The target is a bacterial DUF4276 family protein.

Target sequence: MSRPPSWTVVLIVEDDSDGQALKALVKRLGLPIRLDWLPAHGIGEIKRRGRLLIALARDRIRDGRGCMAVLLDRDGKDVARSEPHRTIRRLCKQEKVPLLLAVEALEAWLLADAGCAGWLGITSPSNVDSVAYPKKQVERAYRRRTGRPYTRRARRILAEKADGSAPEHSPSLRQVLAHLHDSPCGEVSPVR

Starting binder: GLADLLRQRAFVLSLVRELTSRFRAYEASGSGATPDDRRKYAEFLAEAKGDLDELNRQIAAAS

Folding the sequences together gives this model.
Amino acid sequence: MSRPPSWTVVLIVEDDSDGQALKALVKRLGLPIRLDWLPAHGIGEIKRRGRLLIALARDRIRDGRGCMAVLLDRDGKDVARSEPHRTIRRLCKQEKVPLLLAVEALEAWLLADAGCAGWLGITSPSNVDSVAYPKKQVERAYRRRTGRPYTRRARRILAEKADGSAPEHSPSLRQVLAHLHDSPCGEVSPVR
Amino acid sequence: GLADLLRQRAFVLSLVRELTSRFRAYEASGSGATPDDRRKYAEFLAEAKGDLDELNRQIAAAS
């Protein structure tokens, strides 16, 4: 049974461009959801104001016709032990809100998408979770392609090149999509 | 720097606006919020307004 057409997922994200990029990356997948987000001004603000952001996100999904999650870059961290991820993870468990991870950053998903990667002149790696510094790779390639720095606006422009193929090369995106599609924002599996 | 402080202020101002809107909705009784919810959001709003005041002081000092 598919979700109702008005089923909404609200993501707490580090920046507005993260939400915009994810929306572009999944646009052609035909997910039966409406994707919305609350941008913070960086992961530090999610750590500092997470209770507030969760409360605002819950208000947006009114009467259980949606769900919410927090989306972070893993950024090479041991999520259970390293700050700021440890505190955010603990808050998410306390509030029963899924914590979703882009491995190692959202830019890995851009590298995984053949439209985005091809535009950058890159062949998508077979498993982008193994790319240690995906943001640096995208930054370097974007500057090589355009002569301009990779900014938040550039992230949005690049993401609009997406053809929907990112899940083929990104286990972390497949996990995110499973939470968005099959289990309405269910709890993320513990990190081993 | 001043540019980062201005960005932080814009973010905190957006929080104040959203919290104010939610508080007004609770006061209008259309939301169905509990007394605990109203108290929680009032506390959030007071905290955000305090942060905004501090950012304004920092911006003035940096200008």
């Amino acid at each position: 049974m598919s979700r109702p057409p008005s089923w909404t997922v609200v993501l707490i994200v580090e920046d507005d461009s993260d939400g915009q990029a994810l929306k572009a990356l999944v646009k052609r997948l035909g997910l039966p959801i409406r994707l919305d987000w609350l941008p913070a001004h960086g992961i530090g603000e999610i750590k500092r104001r997470g209770r507030l952001l969760i409360a605002l996100a819950r208000d947006r999904i009114r009467d259980g016709r949606g769900c919410m999650a927090v989306l972070l870059d893993r950024d090479g961290k041991d999520v259970a032990r390293s700050e700021p991820h440890r505190t955010i993870r603990r808050l998410c468990k306390q509030e029963k809100v899924p914590l979703l991870l882009a491995v190692e950053a959202l830019e890995a998903w851009l590298l995984a998408d053949a439209g985005c990667a091809g535009w950058l002149g890159i062949t998508s790696p077979s498993n982008v979770d193994s790319v240690a510094y995906p943001k640096k790779q995208v930054e370097r390639a974007y500057r090589r392609r355009t002569g301009r720095p990779y900014t938040r606006r550039a992230r949005r422009i690049l993401a609009e090149k997406a053809d929907g193929s990112a899940p083929e090369h990104s286990p972390s995106l497949r996990q995110v999509l499973a939470h968005l599609h099959d289990s309405p924002c269910g709890e993320v599996s513990p990190v081993r | 720097g001043l540019a980062d402080l201005l960005r932080q202020r814009a973010f905190v101002l957006s929080l104040v606006r959203e919290l104010t809107s939610r508080f007004r909705a609770y006061e209008a009784s259309g939301s169905g919020a509990t007394p605990d919810d109203r108290r929680k959001y009032a506390e959030f709003l007071a905290e955000a307004k305090g942060d905004l005041d501090e950012l304004n002081r920092q911006i003035a000092a940096a200008s």

Every structure and binding outcome described here is a computational prediction, not a measurement.

The first variant, p.Leu19Arg, changes a leucine in the binder's first helix that rests against target Leu52. Predicted binding is weaker than for the starting design, which remains the reference. No reliable complex emerges, perhaps because a charged group suits this hydrophobic contact poorly.

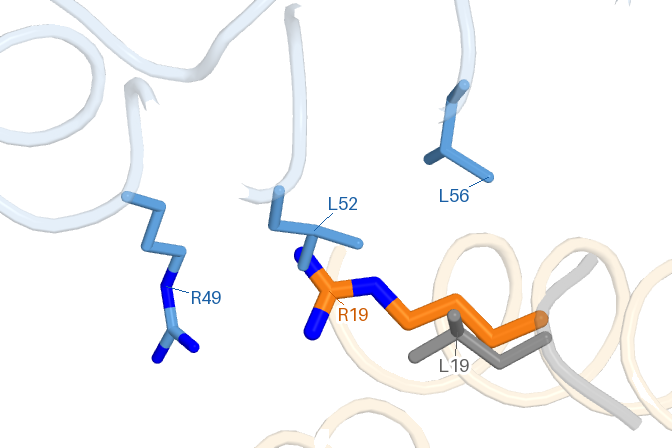
The p.Leu19Arg change overlaid on the reference pose, with the old side chain gray, the new one orange, and target Arg49, Leu52 and Leu56 blue. These views use one predicted model apiece and draw its polar contacts as dashes; some don't hold up in repeat predictions, and the text doesn't count them.

In the same helix, p.Phe11Leu replaces a ring that lies against target Ala40, His41, Glu45 and Arg49. The result is a predicted loss. The binder has no dependable placement, suggesting that this design needs the ring's broad surface.

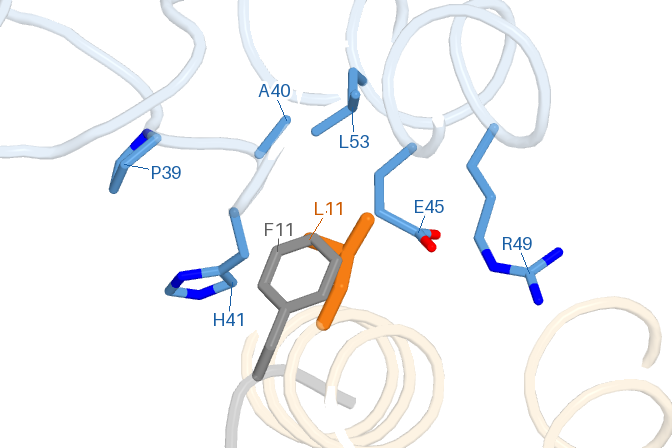
The p.Phe11Leu change near target Ala40, His41, Glu45 and Arg49.

With p.Phe11Asn, that ring gives way to a small amide. The calculation disfavors it, and the pose is again uncertain. Asparagine probably offers too little nonpolar surface for this patch.

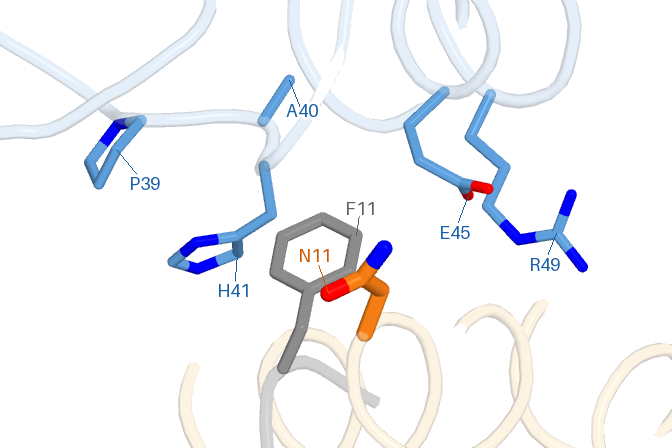
The p.Phe11Asn change beside target Ala40, His41, Glu45 and Arg49.

In the binder's second helix, p.Phe44His changes a residue touching target Arg51, Leu52 and Ala55. This variant is superior by the score and becomes the reference. His44 retains only the Ala55 contact, but binder Gln8 now meets target Arg48 and hydrogen-bonds to Arg49, which binder Val12 also reaches. Binder Leu19 leaves target Leu52, and binder Tyr41 loses its hydrogen bond to the Ala55 backbone. The benefit may come from this reseating more than from histidine itself.

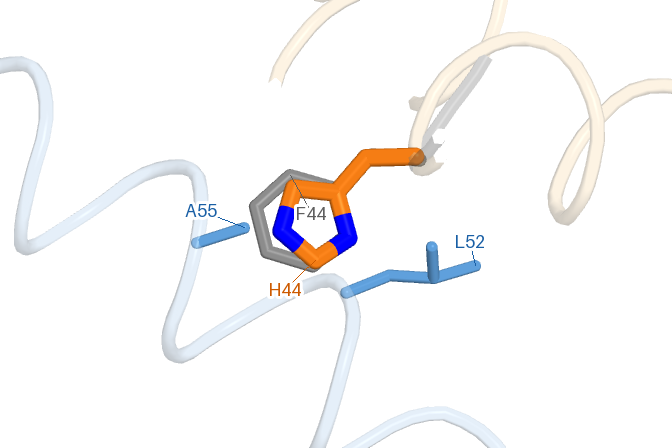
The p.Phe44His change near target Leu52 and Ala55, with the old binder overlaid on the new pose.

The variant p.Leu15Gln/p.Tyr41His/p.Glu47Arg alters three binder residues: Leu15 touches target Arg49 and Leu52, Tyr41 now hydrogen-bonds to target Asp59, and Glu47 lies against target Leu52. A large predicted loss follows, with no trustworthy pose. Making position 15 polar and placing arginine near an arginine-rich helix are both plausible causes, but they cannot be separated.

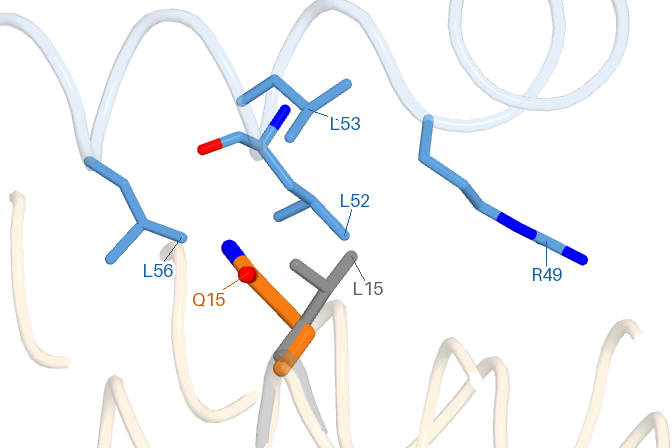
The p.Leu15Gln change overlaid on the reference pose, near target Arg49, Leu52 and Leu56.

The p.Val12Tyr change enlarges a first-helix residue in contact with target Arg49. This is a much poorer predicted binder. No convincing arrangement is found, possibly because the ring cannot fit where valine sits.

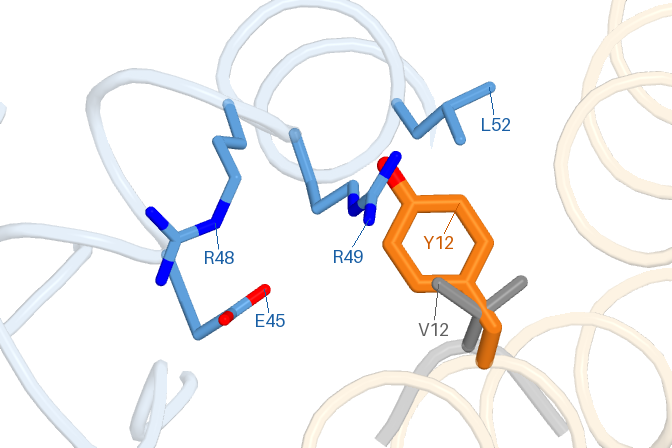
The p.Val12Tyr change overlaid on the reference pose, near target Arg48, Arg49 and Leu52.

Binder Glu18 lies against target Leu56 and, in the starting design, forms a salt bridge with Arg60. With p.Glu18Tyr, predicted binding is far weaker and the placement becomes unreliable. Added bulk or the removal of negative charge near Arg60 could be responsible.

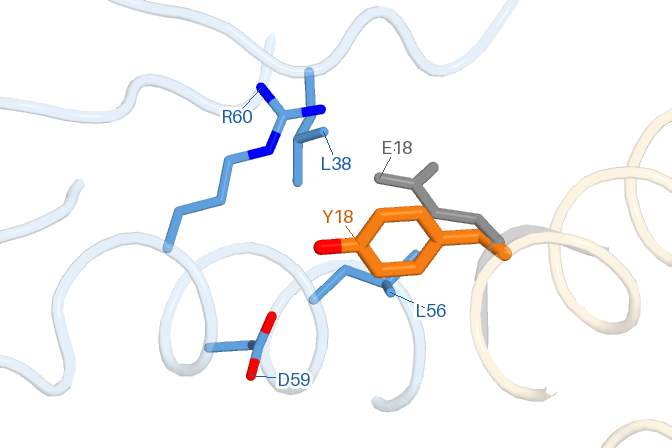
The p.Glu18Tyr change overlaid on the reference pose, near target Leu56 and Arg60.

Toward the end of the first helix, p.Tyr26Arg replaces a residue that touches and hydrogen-bonds to target Arg62. The calculation strongly favors this variant, making it the reference. Arg26 forms salt bridges with target Asp59 and Asp63, which apparently outweigh its continued closeness to the like-charged Arg62. Binder Gln8 gains contact with target Glu45 and binder Leu15 with target Leu56, although binder Arg22 approaches another positive charge, target Arg60.

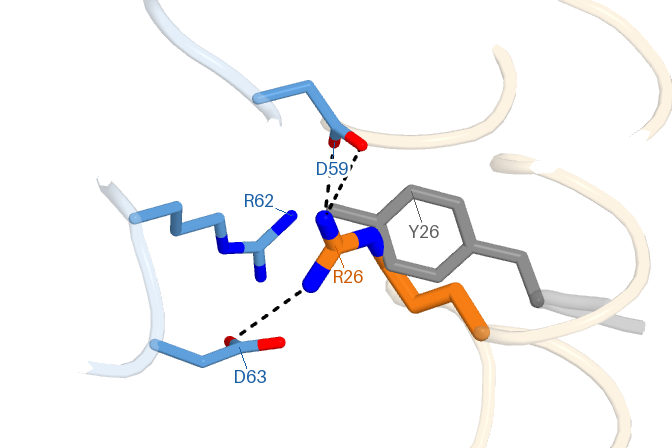
The p.Tyr26Arg change among target Asp59, Arg62 and Asp63.

On this new background, p.Phe11Leu again removes the ring touching target Ala40, His41, Glu45 and Arg49. The variant is inferior by the score. This time a pose holds, but Leu11 reaches only Ala40 and Glu45, and binder Leu15 loses target Arg49. The smaller side chain seems to cover the patch less fully here.

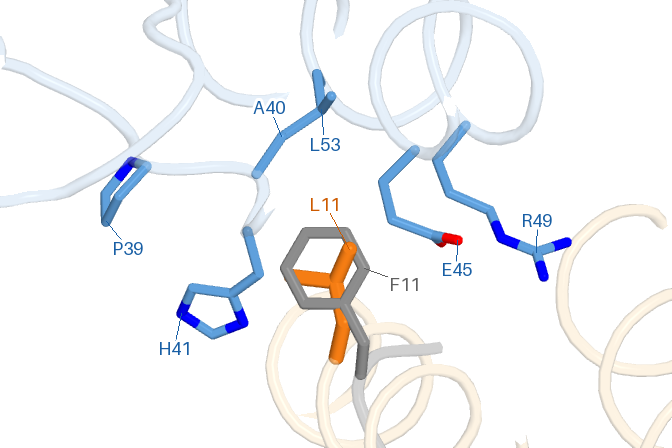
The p.Phe11Leu change with target Ala40, His41, Glu45 and Arg49.

The p.Leu19Arg change also returns, with binder Leu19 now resting on target Leu56. It brings a large predicted loss and leaves the complex unresolved. On both backgrounds, arginine appears a poor partner for the target's leucines.

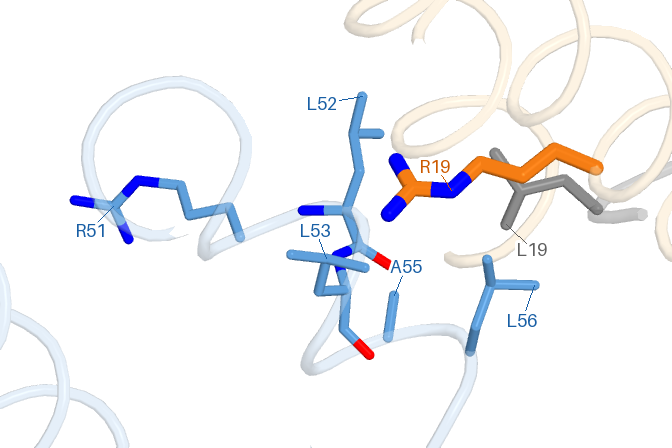
The p.Leu19Arg change overlaid on the reference pose, near target Leu52, Ala55 and Leu56.

In the loop between the binder's helices, p.Thr34Ile changes a residue that only grazes target Arg62. Predicted binding is weaker. Ile34 makes no lasting target contact. Binder Arg26 and Tyr41 gain hydrogen bonds to target Asp59, while binder Gln8 and Leu15 lose target Glu45 and Leu56, respectively. These mixed shifts do not clearly explain the result.

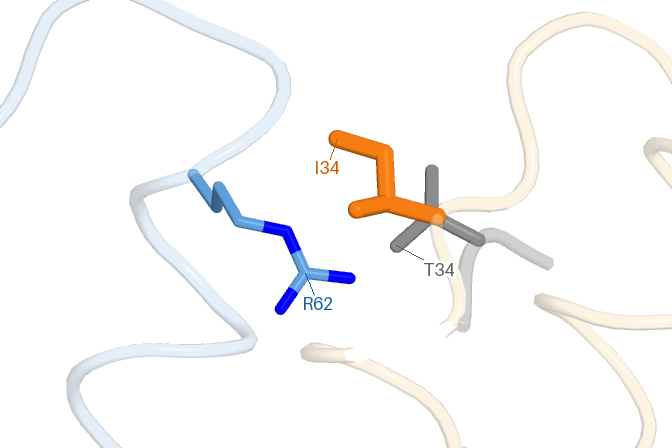
The p.Thr34Ile change near target Arg62.

The variant p.Phe11Leu/p.Leu19Tyr/p.Glu47Met combines removal of the ring at the Ala40 patch with changes to residues touching target Leu56 and Arg51, respectively. It is far inferior by the score. Leu11 keeps target Ala40, His41 and Glu45, Tyr19 adds Asp59, and Met47 adds Leu52. Binder Leu15, however, loses target Arg49, Leu52 and Leu56. Together, the changes may lift the middle of the first helix off the target.

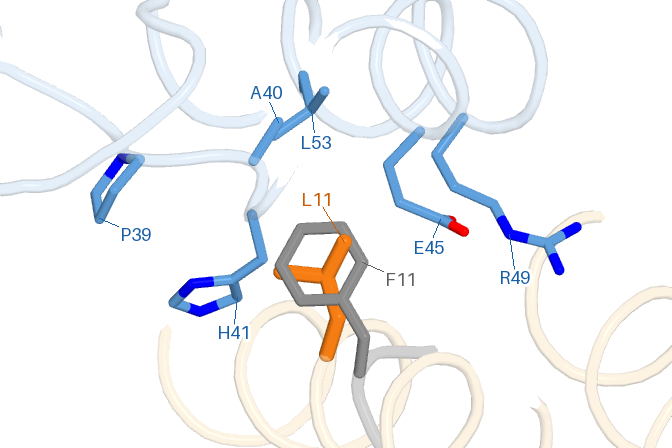
The p.Phe11Leu change from this combination, near target Ala40, His41 and Glu45.

The p.Phe11Tyr change adds just a hydroxyl to the ring contacting target Ala40, His41, Glu45 and Arg49. The calculation strongly disfavors it. Tyr11 hydrogen-bonds to the backbone of target Pro39 but loses Arg49. Binder Asp51 gains packing against Arg49, whereas binder Gln8 and Ala48 lose target Glu45 and Leu52, respectively. Accommodating the hydroxyl may cost more than its bond returns.

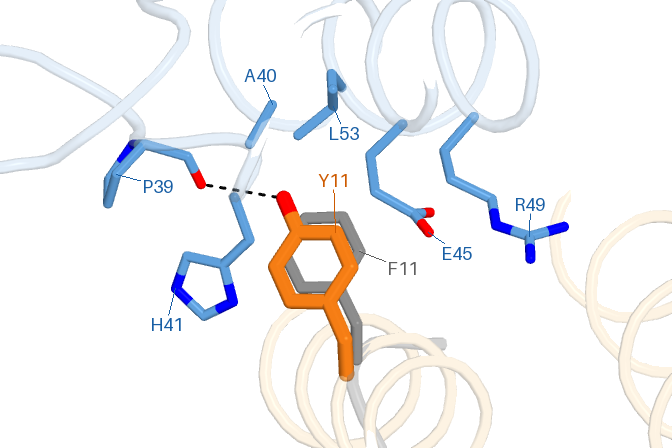
The p.Phe11Tyr change near target Pro39, Ala40, His41 and Glu45.

In the second helix, p.Glu47Thr shortens and neutralizes a side chain lying against target Arg51. Predicted binding is essentially unchanged, and the reference stays. Thr47 touches target Leu52 instead, apparently an even trade.

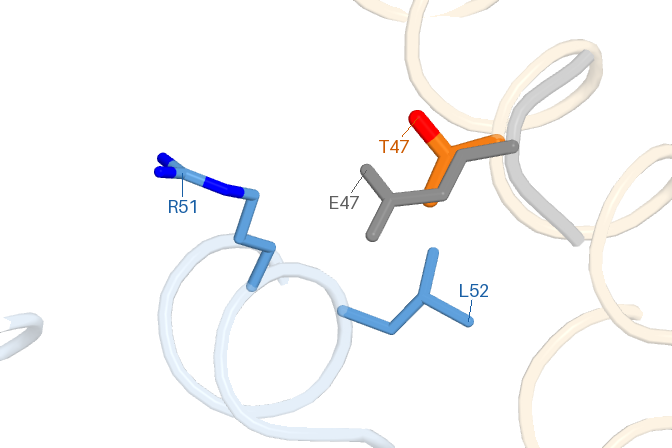
The p.Glu47Thr change beside target Arg51 and Leu52.

Next, p.Phe11Leu/p.His44Phe/p.Glu47Thr changes the ring at the Ala40 patch, the histidine on target Ala55 and the glutamate on target Arg51. The combination is a better predicted binder and becomes the reference. Leu11 touches target Ala40, His41 and Glu45, the restored Phe44 spans Leu52 and Ala55, and Thr47 meets Leu52. Binder Leu19 gains target Asp59, and binder Asp51 packs against Arg49 as Leu15 leaves it. Binder Arg22 also no longer crowds the charge of target Arg60. Alone, Leu11 is a predicted loss and Thr47 is neutral, while Phe44 earlier ranks below histidine, so the gain probably depends on how the changes fit together.

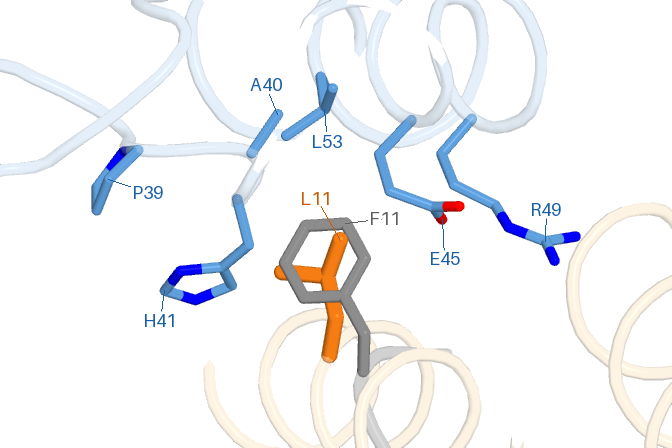
The p.Phe11Leu change from this combination, with target Ala40, His41 and Glu45.

In p.Leu15Phe/p.Leu19Phe/p.Asp51Ser, the two leucines being replaced cover target Leu52, Leu53, Leu56 and Asp59 between them, and the aspartate forms a salt bridge with target Arg49. The outcome is a predicted loss. Phe19 keeps the old contacts, but Phe15 misses Leu52, Ser51 only brushes Arg49 and Leu52, and binder Gln8 loses its hydrogen bond to Arg49. Weaker polar anchoring, excess bulk or both may be the cause.

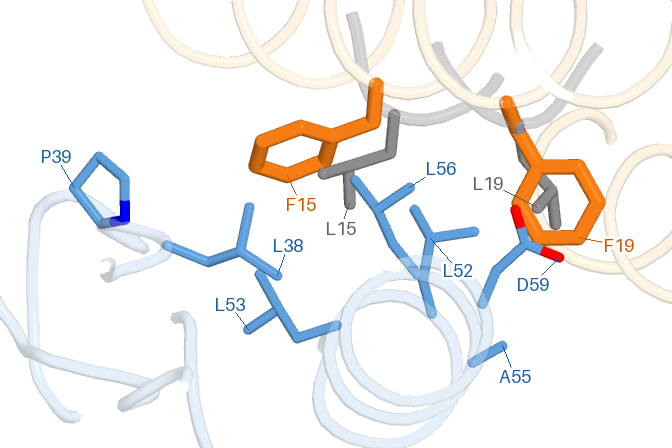
The p.Leu15Phe and p.Leu19Phe changes near target Leu52, Leu53, Leu56 and Asp59.

The p.Asp51Glu change lengthens the binder acid paired with target Arg49. The variant is about level by the score and is not carried forward. Glu51 preserves the salt bridge and touches target Leu52, suggesting that either length can deliver the charge.

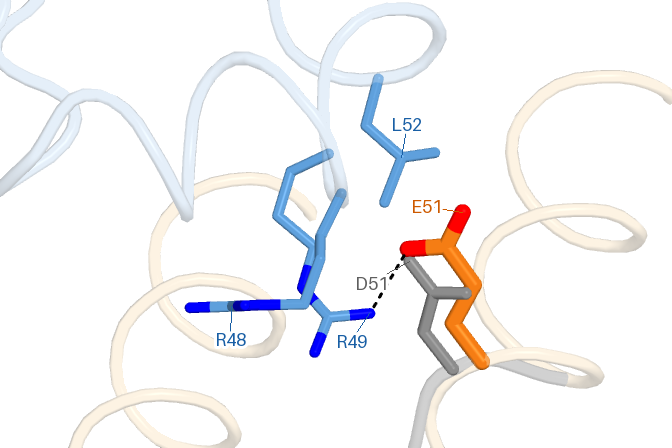
The p.Asp51Glu change near target Arg49 and Leu52.

The variant p.Glu18Arg/p.Arg26Leu/p.Phe44Arg replaces the binder's salt-bridge partner for target Arg60, its partner for Asp59 and Asp63, and the ring on Leu52 and Ala55. Predicted binding is much weaker, and no credible pose remains. Broken charge pairs and a charge on a nonpolar patch could all contribute.

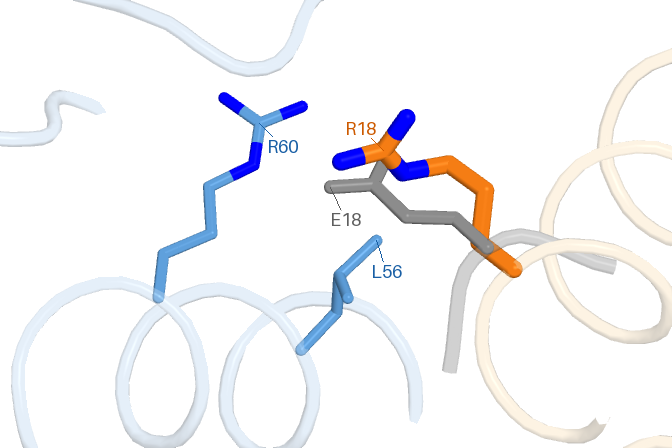
The p.Glu18Arg change overlaid on the reference pose, near target Leu56 and Arg60.

The best design overall is the start with p.Phe11Leu/p.Tyr26Arg/p.Glu47Thr, position 44 having returned to phenylalanine. It is far superior to the start by the score, and its interface is confidently predicted.

Final binder: GLADLLRQRALVLSLVRELTSRFRAREASGSGATPDDRRKYAEFLATAKGDLDELNRQIAAAS

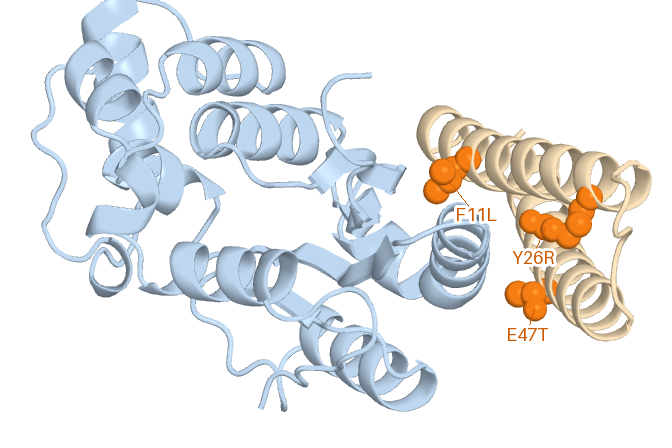
The final complex, with the target pale blue, the binder pale orange, and side chains that differ from the start shown as orange spheres.

The predictions favor a binder that covers target Leu52, Leu53, Ala55 and Leu56 with closely fitting, mostly nonpolar side chains: Val12, Leu15 and Leu19 from the first helix, and Phe44, Thr47 and Ala48 from the second. Histidine can also serve at 44. Binder position 11, facing target Ala40, His41 and Glu45, does best with a hydrophobic residue, phenylalanine in the earlier designs and leucine only alongside Phe44 and Thr47.

Around this core, the calculations favor complementary charges. Arginine at binder position 26, facing target Asp59 and Asp63, gives the largest predicted gain from a single change, and binder Arg22 also pairs with Asp59. Acids at binder positions 18, 37 and 51 meet target Arg60, Arg62 and Arg49, respectively, with aspartate or glutamate serving at 51, and binder Gln8 adds a hydrogen bond to Arg49. The predictions argue against arginine at binder position 19, asparagine or tyrosine at 11, tyrosine at 12 or 18, isoleucine at 34, and combinations that pull Leu15 off the target's leucines or remove salt bridges.